# Designing a minibinder against a DUF1878 family protein

Our target is a DUF1878 family protein from Peribacillus.

Target sequence: MNQEEKIKELEYELFLLKHAFFKLQASMAPNLKSRYYELLSHGFTEQEVSELDRFFMWVYGTKNYPTKEEMRKKMADIKNMEMEELHIASVKKILLAYQADGVFPVIDFILEDFQNVDVNTEK

Starting binder: SSMLLTRKNVILHLEILLRYMRSGDEENQEDFVENFIKVLKDQAKEASEEDKKLYKKVIKMLKKVKSGEAKADDLEEFIKELQ

Modelled complex:
Amino acid sequence: MNQEEKIKELEYELFLLKHAFFKLQASMAPNLKSRYYELLSHGFTEQEVSELDRFFMWVYGTKNYPTKEEMRKKMADIKNMEMEELHIASVKKILLAYQADGVFPVIDFILEDFQNVDVNTEK
Amino acid sequence: SSMLLTRKNVILHLEILLRYMRSGDEENQEDFVENFIKVLKDQAKEASEEDKKLYKKVIKMLKKVKSGEAKADDLEEFIKELQ
């Protein structure tokens, strides 16, 4: 099996695994708050996660707390999206997942500007 | 205050740094190290004596990473010693 065929096989196995995992999560843990789940659900690449983690440490070190609009813009830029394509509720969900995992204490301060954002805007 | 870095948080941040070092992500590594040192120095002002000792030990390792004296394997071993 050449490298391209192996990569395609691995991509298909990953697709199956992700599909099965999301179905299992919906069935057995619908209220799961997990950083890796939320990043996977939003299709973050390794480089995008690296830049987001660096940004959170930068906020922590400089105390330059972004507004909710600035946070939405930053996250959209990292994902190479237009700001309008990234819903503010999705931004808050990602921040809440980071908060739940406790990786960056600074997330608590960022979330202060999100108190009036409803994460269930679809319903 | 509520932003103080626990031992668990410090280890998690070091693991993020280890990922940068092993992937060769020099730009994110440099920025992350600089800000991590800044946070630890600021936090040490209000930290317990035990946490101050931890932060000083971590800052010393971070400076070795910044200078190139410590490599990814050195950081990995340091993380294991903290656990």

Every structure we discuss, and every verdict on whether a swap helps, harms or preserves binding, comes from computation rather than measurement.

## 1. Met3Leu + Phe36Tyr

We begin with two swaps in the binder. Met3, in the opening loop, lies against the target's Tyr60, Val106 and Phe109, and its backbone hydrogen-bonds to Tyr60. Phe36, in helix 2, touches target Met57.

The modelled interface improves, so this becomes the reference, the design we build on and compare against. Leu3 meets target Tyr60, Pro105 and Phe109, while Tyr36 stays on Met57. Leucine may fit that hydrophobic patch better, but we cannot divide the credit.

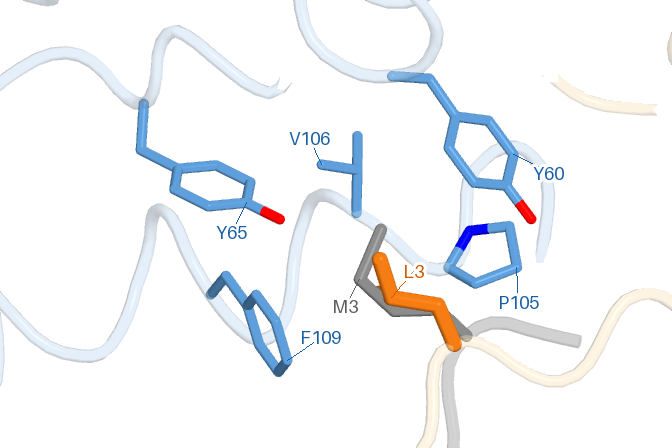
Met3Leu, with the old side chain gray, the new one orange, and target Tyr60, Pro105, Val106 and Phe109 blue. The close-ups each come from a single predicted structure, whose polar contacts are dashed; only those that persist from model to model count as bonds in the text.

## 2. Ile16Val

Now to helix 1, where Ile16 rests on target Asp53 and Phe104. Valine is one carbon smaller.

The result is a poorer predicted binder. Val16 keeps Asp53 but loses Phe104, which suggests that reaching this aromatic ring matters.

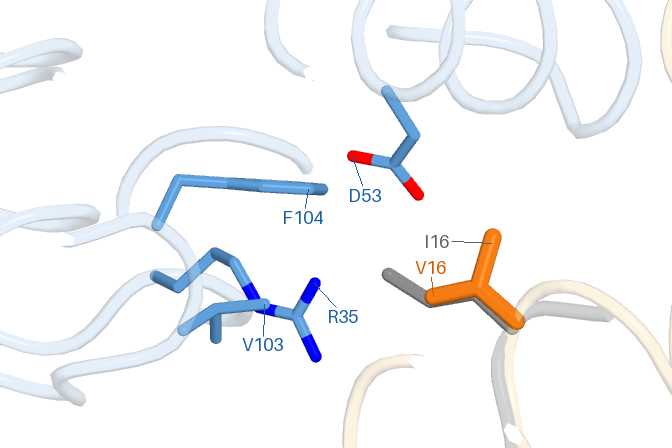
Ile16Val beside target Asp53, Val103 and Phe104.

## 3. Asn35Ser

Asn35, in helix 2, lies against target Met57 and Trp58. Serine is also polar, but shorter.

The prediction hardly moves, and the reference stays. Ser35 touches Met57 alone, so the Trp58 contact looks dispensable.

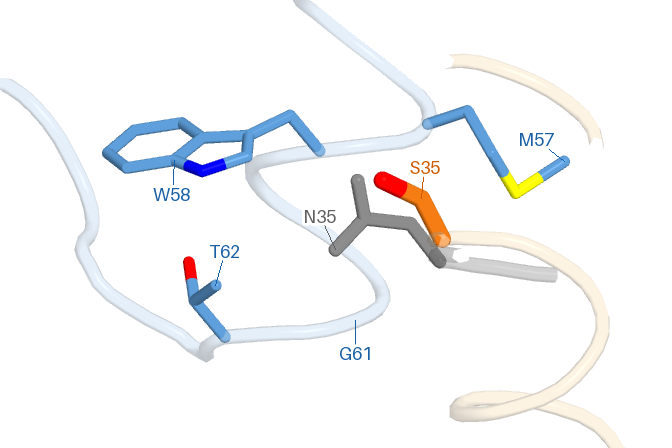
Asn35Ser near target Met57 and Trp58.

## 4. Phe32Tyr + Asn35Leu

Staying on helix 2, this step adds a hydroxyl to Phe32, which contacts target Met57 and Phe104. It also replaces Asn35, on target Met57 and Trp58, with leucine.

The modelled interaction gets much weaker. Leu35 keeps the same partners, whereas Tyr32 loses Phe104. A hydroxyl may be unwelcome in those nonpolar surroundings, though this step cannot separate the swaps.

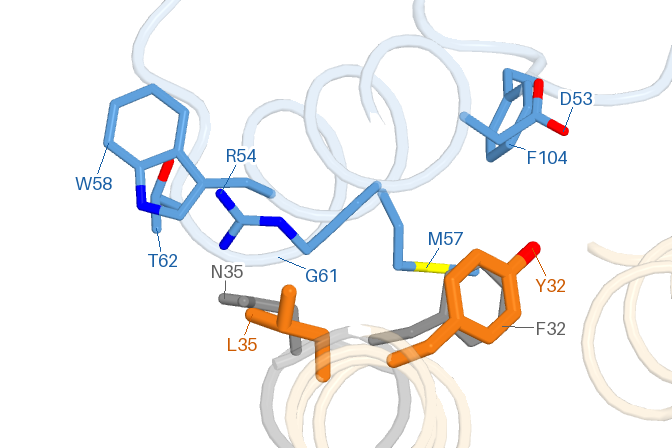
Phe32Tyr + Asn35Leu with target Met57, Trp58 and Phe104.

## 5. Leu12Thr

Leu12, in helix 1, only grazes the target's Asp101, Gly102 and Val103. What happens with the smaller, more polar threonine?

The two designs come out about level in the prediction, and we keep leucine. Thr12 brushes target Arg35 and Val103, so there is probably little to lose here. Binder Phe32 also slips off target Phe104, hinting that this loss alone does not explain step 4.

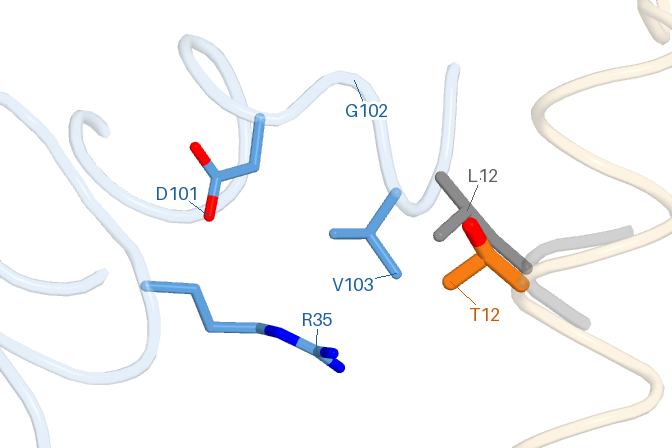
Leu12Thr near target Arg35, Asp101, Gly102 and Val103.

## 6. Leu5Phe + Tyr20His

Leu5, in the opening loop, makes light contact with target Tyr60. Tyr20, in helix 1, leans on target Ser50 and hydrogen-bonds to the backbone of Ser50 and Arg54.

This pair comes out far behind in the prediction. The binder cannot be placed reliably on the target, so we have no new contacts to interpret and cannot blame either swap alone.

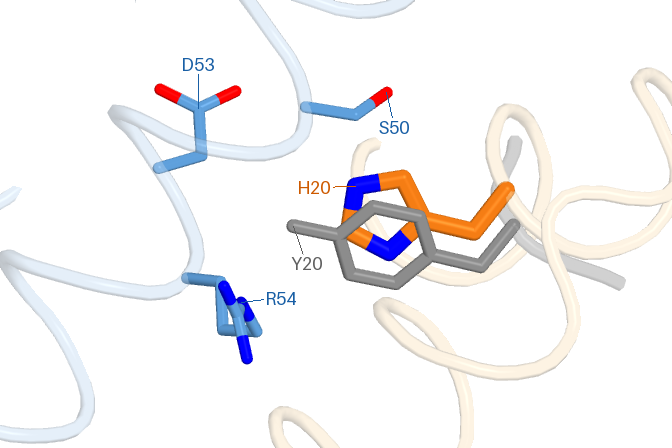
Tyr20His with target Ser50, Asp53 and Arg54.

## 7. Tyr20Met

Here Tyr20 changes alone. Methionine is flexible and lacks the hydroxyl available for those bonds to the backbone of target Ser50 and Arg54.

We get a better predicted binder, and a new reference. Met20 lies along Ser50 and Arg54. Elsewhere, binder His13 gains target Tyr60, and binder Phe32 gains target Asp53. Plausibly, a pliable side chain lets the helices settle together, outweighing the lost hydrogen bonds.

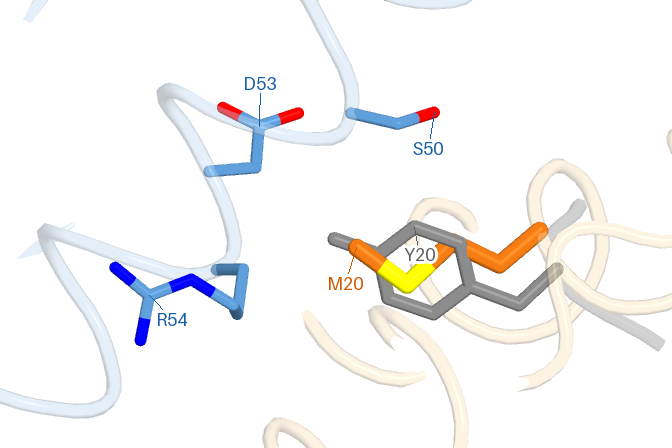
Tyr20Met with target Ser50, Asp53 and Arg54.

## 8. Asn35Leu

Next, leucine replaces Asn35 on its own, putting a nonpolar side chain where the amide meets target Met57 and Trp58.

Predicted binding is essentially unchanged, and the reference stands. Leu35 keeps both partners, while gains and losses elsewhere may cancel. That points toward Phe32Tyr as the trouble in step 4, although the reference has since changed.

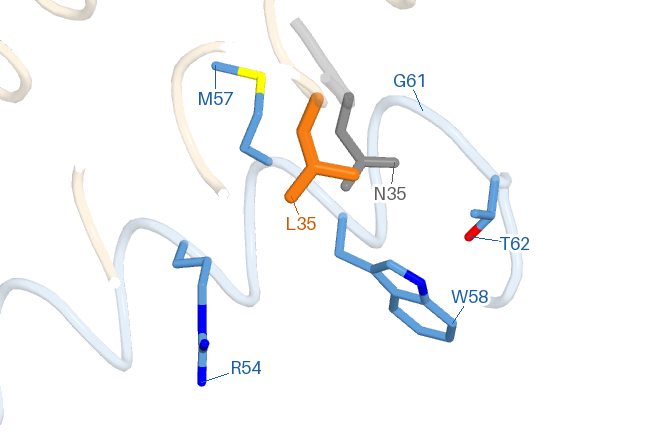
Asn35Leu beside target Arg54, Met57 and Trp58.

## 9. Arg19Trp

Arg19, in helix 1, forms a salt bridge with target Asp53, but also sits near the target's positively charged Arg35. Tryptophan removes both the attraction and the repulsion.

The modelled interface deteriorates. Trp19 merely skims target Glu46, so the bulky ring apparently offers little in exchange for the salt bridge.

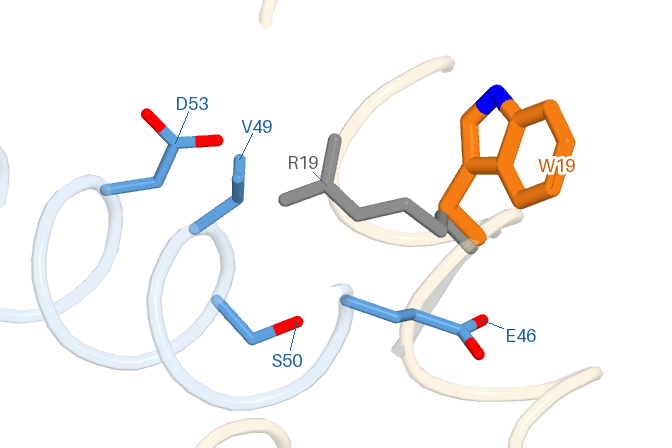
Arg19Trp near target Glu46, Val49, Ser50 and Asp53.

## 10. Lys8His

Lys8, early in helix 1, just reaches target Asp101. Histidine is shorter and mostly uncharged.

The modelled interaction holds steady, and the swap is not kept. His8 lightly touches target Asp101 and Gly102, as we might expect of a position on the rim.

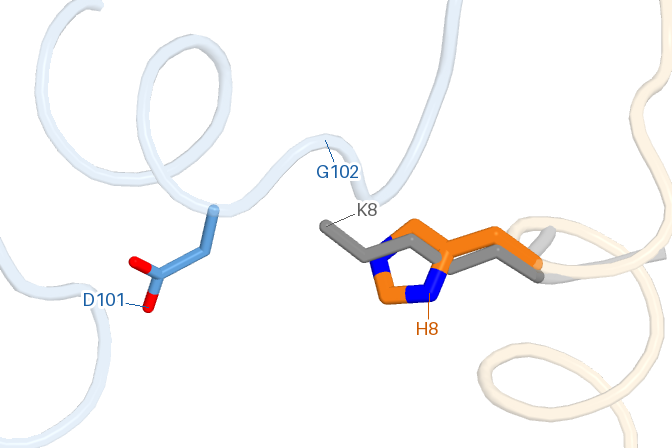
Lys8His beside target Asp101 and Gly102.

## 11. Asn35Gln + Val39Ile

Two helix 2 residues each grow by a carbon: Asn35, against target Met57 and Trp58, and Val39, against target Tyr60.

Together they make a poorer predicted binder. Gln35 retains its neighbours and Ile39 spreads across target Met57, Tyr60 and Gly61. However, binder His13 loses target Tyr60, and binder Asp42 loses its salt bridge to target Lys63. Added bulk may nudge the helices apart, though either swap could be responsible.

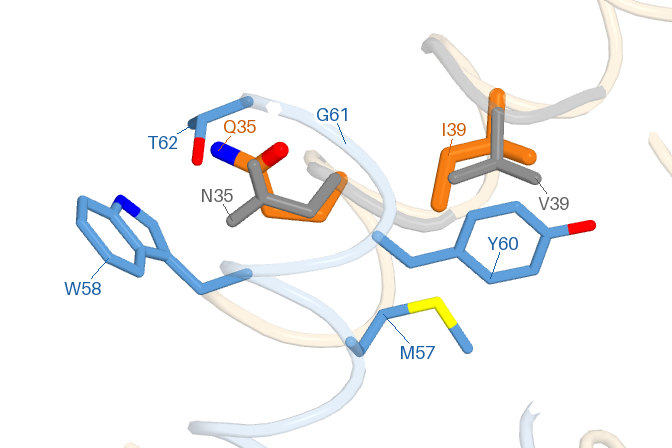
Asn35Gln + Val39Ile with target Met57, Trp58, Tyr60 and Gly61.

## 12. Asn28Ser

Near the start of helix 2, Asn28 contacts target Ser50, Glu51 and Arg54. Serine shortens its reach.

We see no real change in the prediction, so asparagine stays. Ser28 only brushes those residues. Binder Glu27 gains a salt bridge to target Arg54, perhaps offsetting the one binder Arg19 loses with target Asp53.

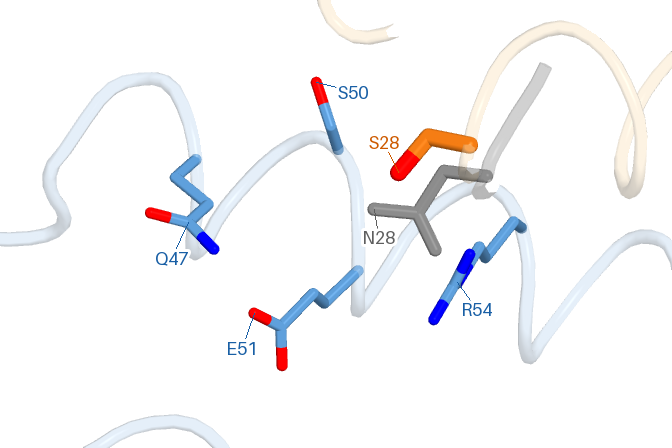
Asn28Ser near target Ser50, Glu51 and Arg54.

## 13. His13Trp

His13, in helix 1, nestles among target Met57, Tyr60 and Phe104 and hydrogen-bonds to the backbone of Val103. Tryptophan also offers a ring NH, on a larger frame.

The modelled interface deteriorates sharply. Yet Trp13 keeps all those partners, including the hydrogen bond, so its contacts do not explain the drop. Crowding is one possibility.

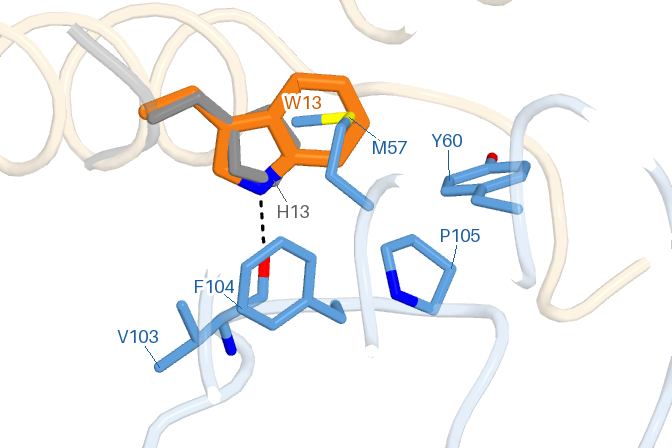
His13Trp among target Met57, Tyr60, Val103 and Phe104.

## 14. Leu5Pro

Back in the opening loop, Leu5 now rests against target Tyr60. Proline has less reach and restricts the backbone.

This design comes out ahead in the prediction and becomes the reference. Pro5 scarcely meets Tyr60, but binder His13 gains packing against target Val103, and binder Lys38 hydrogen-bonds to the backbone of target Gly61. The salt bridge from binder Asp42 to target Lys63 disappears. Proline may help by holding the loop in a favorable shape.

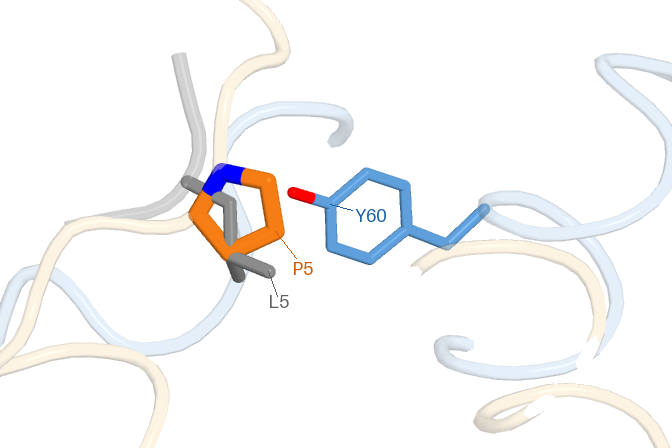
Leu5Pro beside target Tyr60.

## 15. Val39Phe

Val39 also sits against target Tyr60. This swap offers that tyrosine an aromatic neighbour.

The modelled interaction gets far weaker. Phe39 still touches Tyr60, and binder Asp42 regains its salt bridge, but binder Lys38 loses its hydrogen bond to target Gly61. Taken with the isoleucine in step 11, this suggests little room beyond valine.

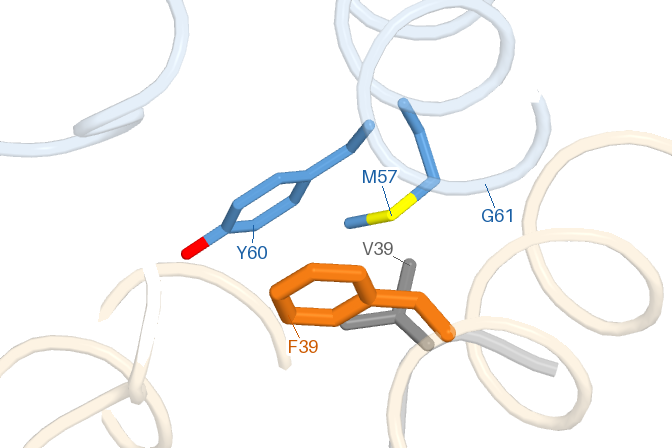
Val39Phe with target Met57, Tyr60 and Gly61.

## 16. Asn35Leu

Leucine is tried again at Asn35, which still contacts target Met57 and Trp58, now with Pro5 in the binder.

Predicted binding stays about the same, and we keep the reference. Leu35 has the same partners. Target Arg54 gains a hydrogen bond from binder Asn28 but loses contact with binder Met20, apparently an even trade.

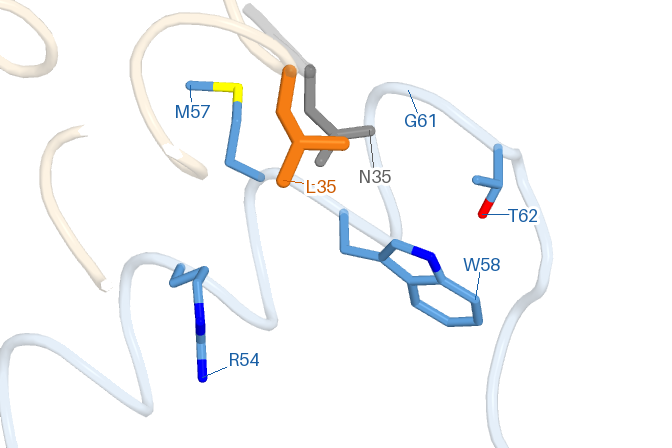
Asn35Leu near target Arg54, Met57 and Trp58.

## What the predictions favor

The best design is the reference from step 14, carrying Met3Leu + Leu5Pro + Tyr20Met + Phe36Tyr. It is a far better predicted binder than the start, and its interface is modelled with confidence.

Final binder: SSLLPTRKNVILHLEILLRMMRSGDEENQEDFVENYIKVLKDQAKEASEEDKKLYKKVIKMLKKVKSGEAKADDLEEFIKELQ

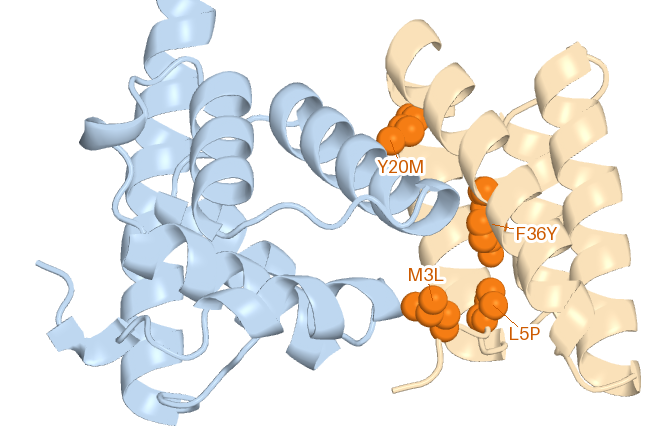
The final complex, with the target pale blue, the binder pale orange and the side chains that differ from the start as orange spheres.

So what does this target want? At the centre, the predictions favor closely fitted side chains against its largely nonpolar Met57, Tyr60, Val103 and Phe104. On the binder, that means histidine at 13 with its hydrogen bond to the target backbone, isoleucine's reach at 16, a compact valine at 39, and probably phenylalanine at 32.

Along the target's polar stretch, they favor a flexible methionine at binder position 20, against target Ser50 and Arg54, and arginine over tryptophan at 19, facing target Asp53. In the binder's loop they favor proline at 5, while Leu3 and helix 2's Tyr36 are supported only as a pair. Binder positions 8, 12, 28 and 35 tolerate the single swaps tried, with no clear gain.

Above all, the predictions discourage large aromatic rings at binder positions 13 and 39, even where the contacts survive. They also warn against shortening Ile16 and, less certainly, against adding a hydroxyl to Phe32.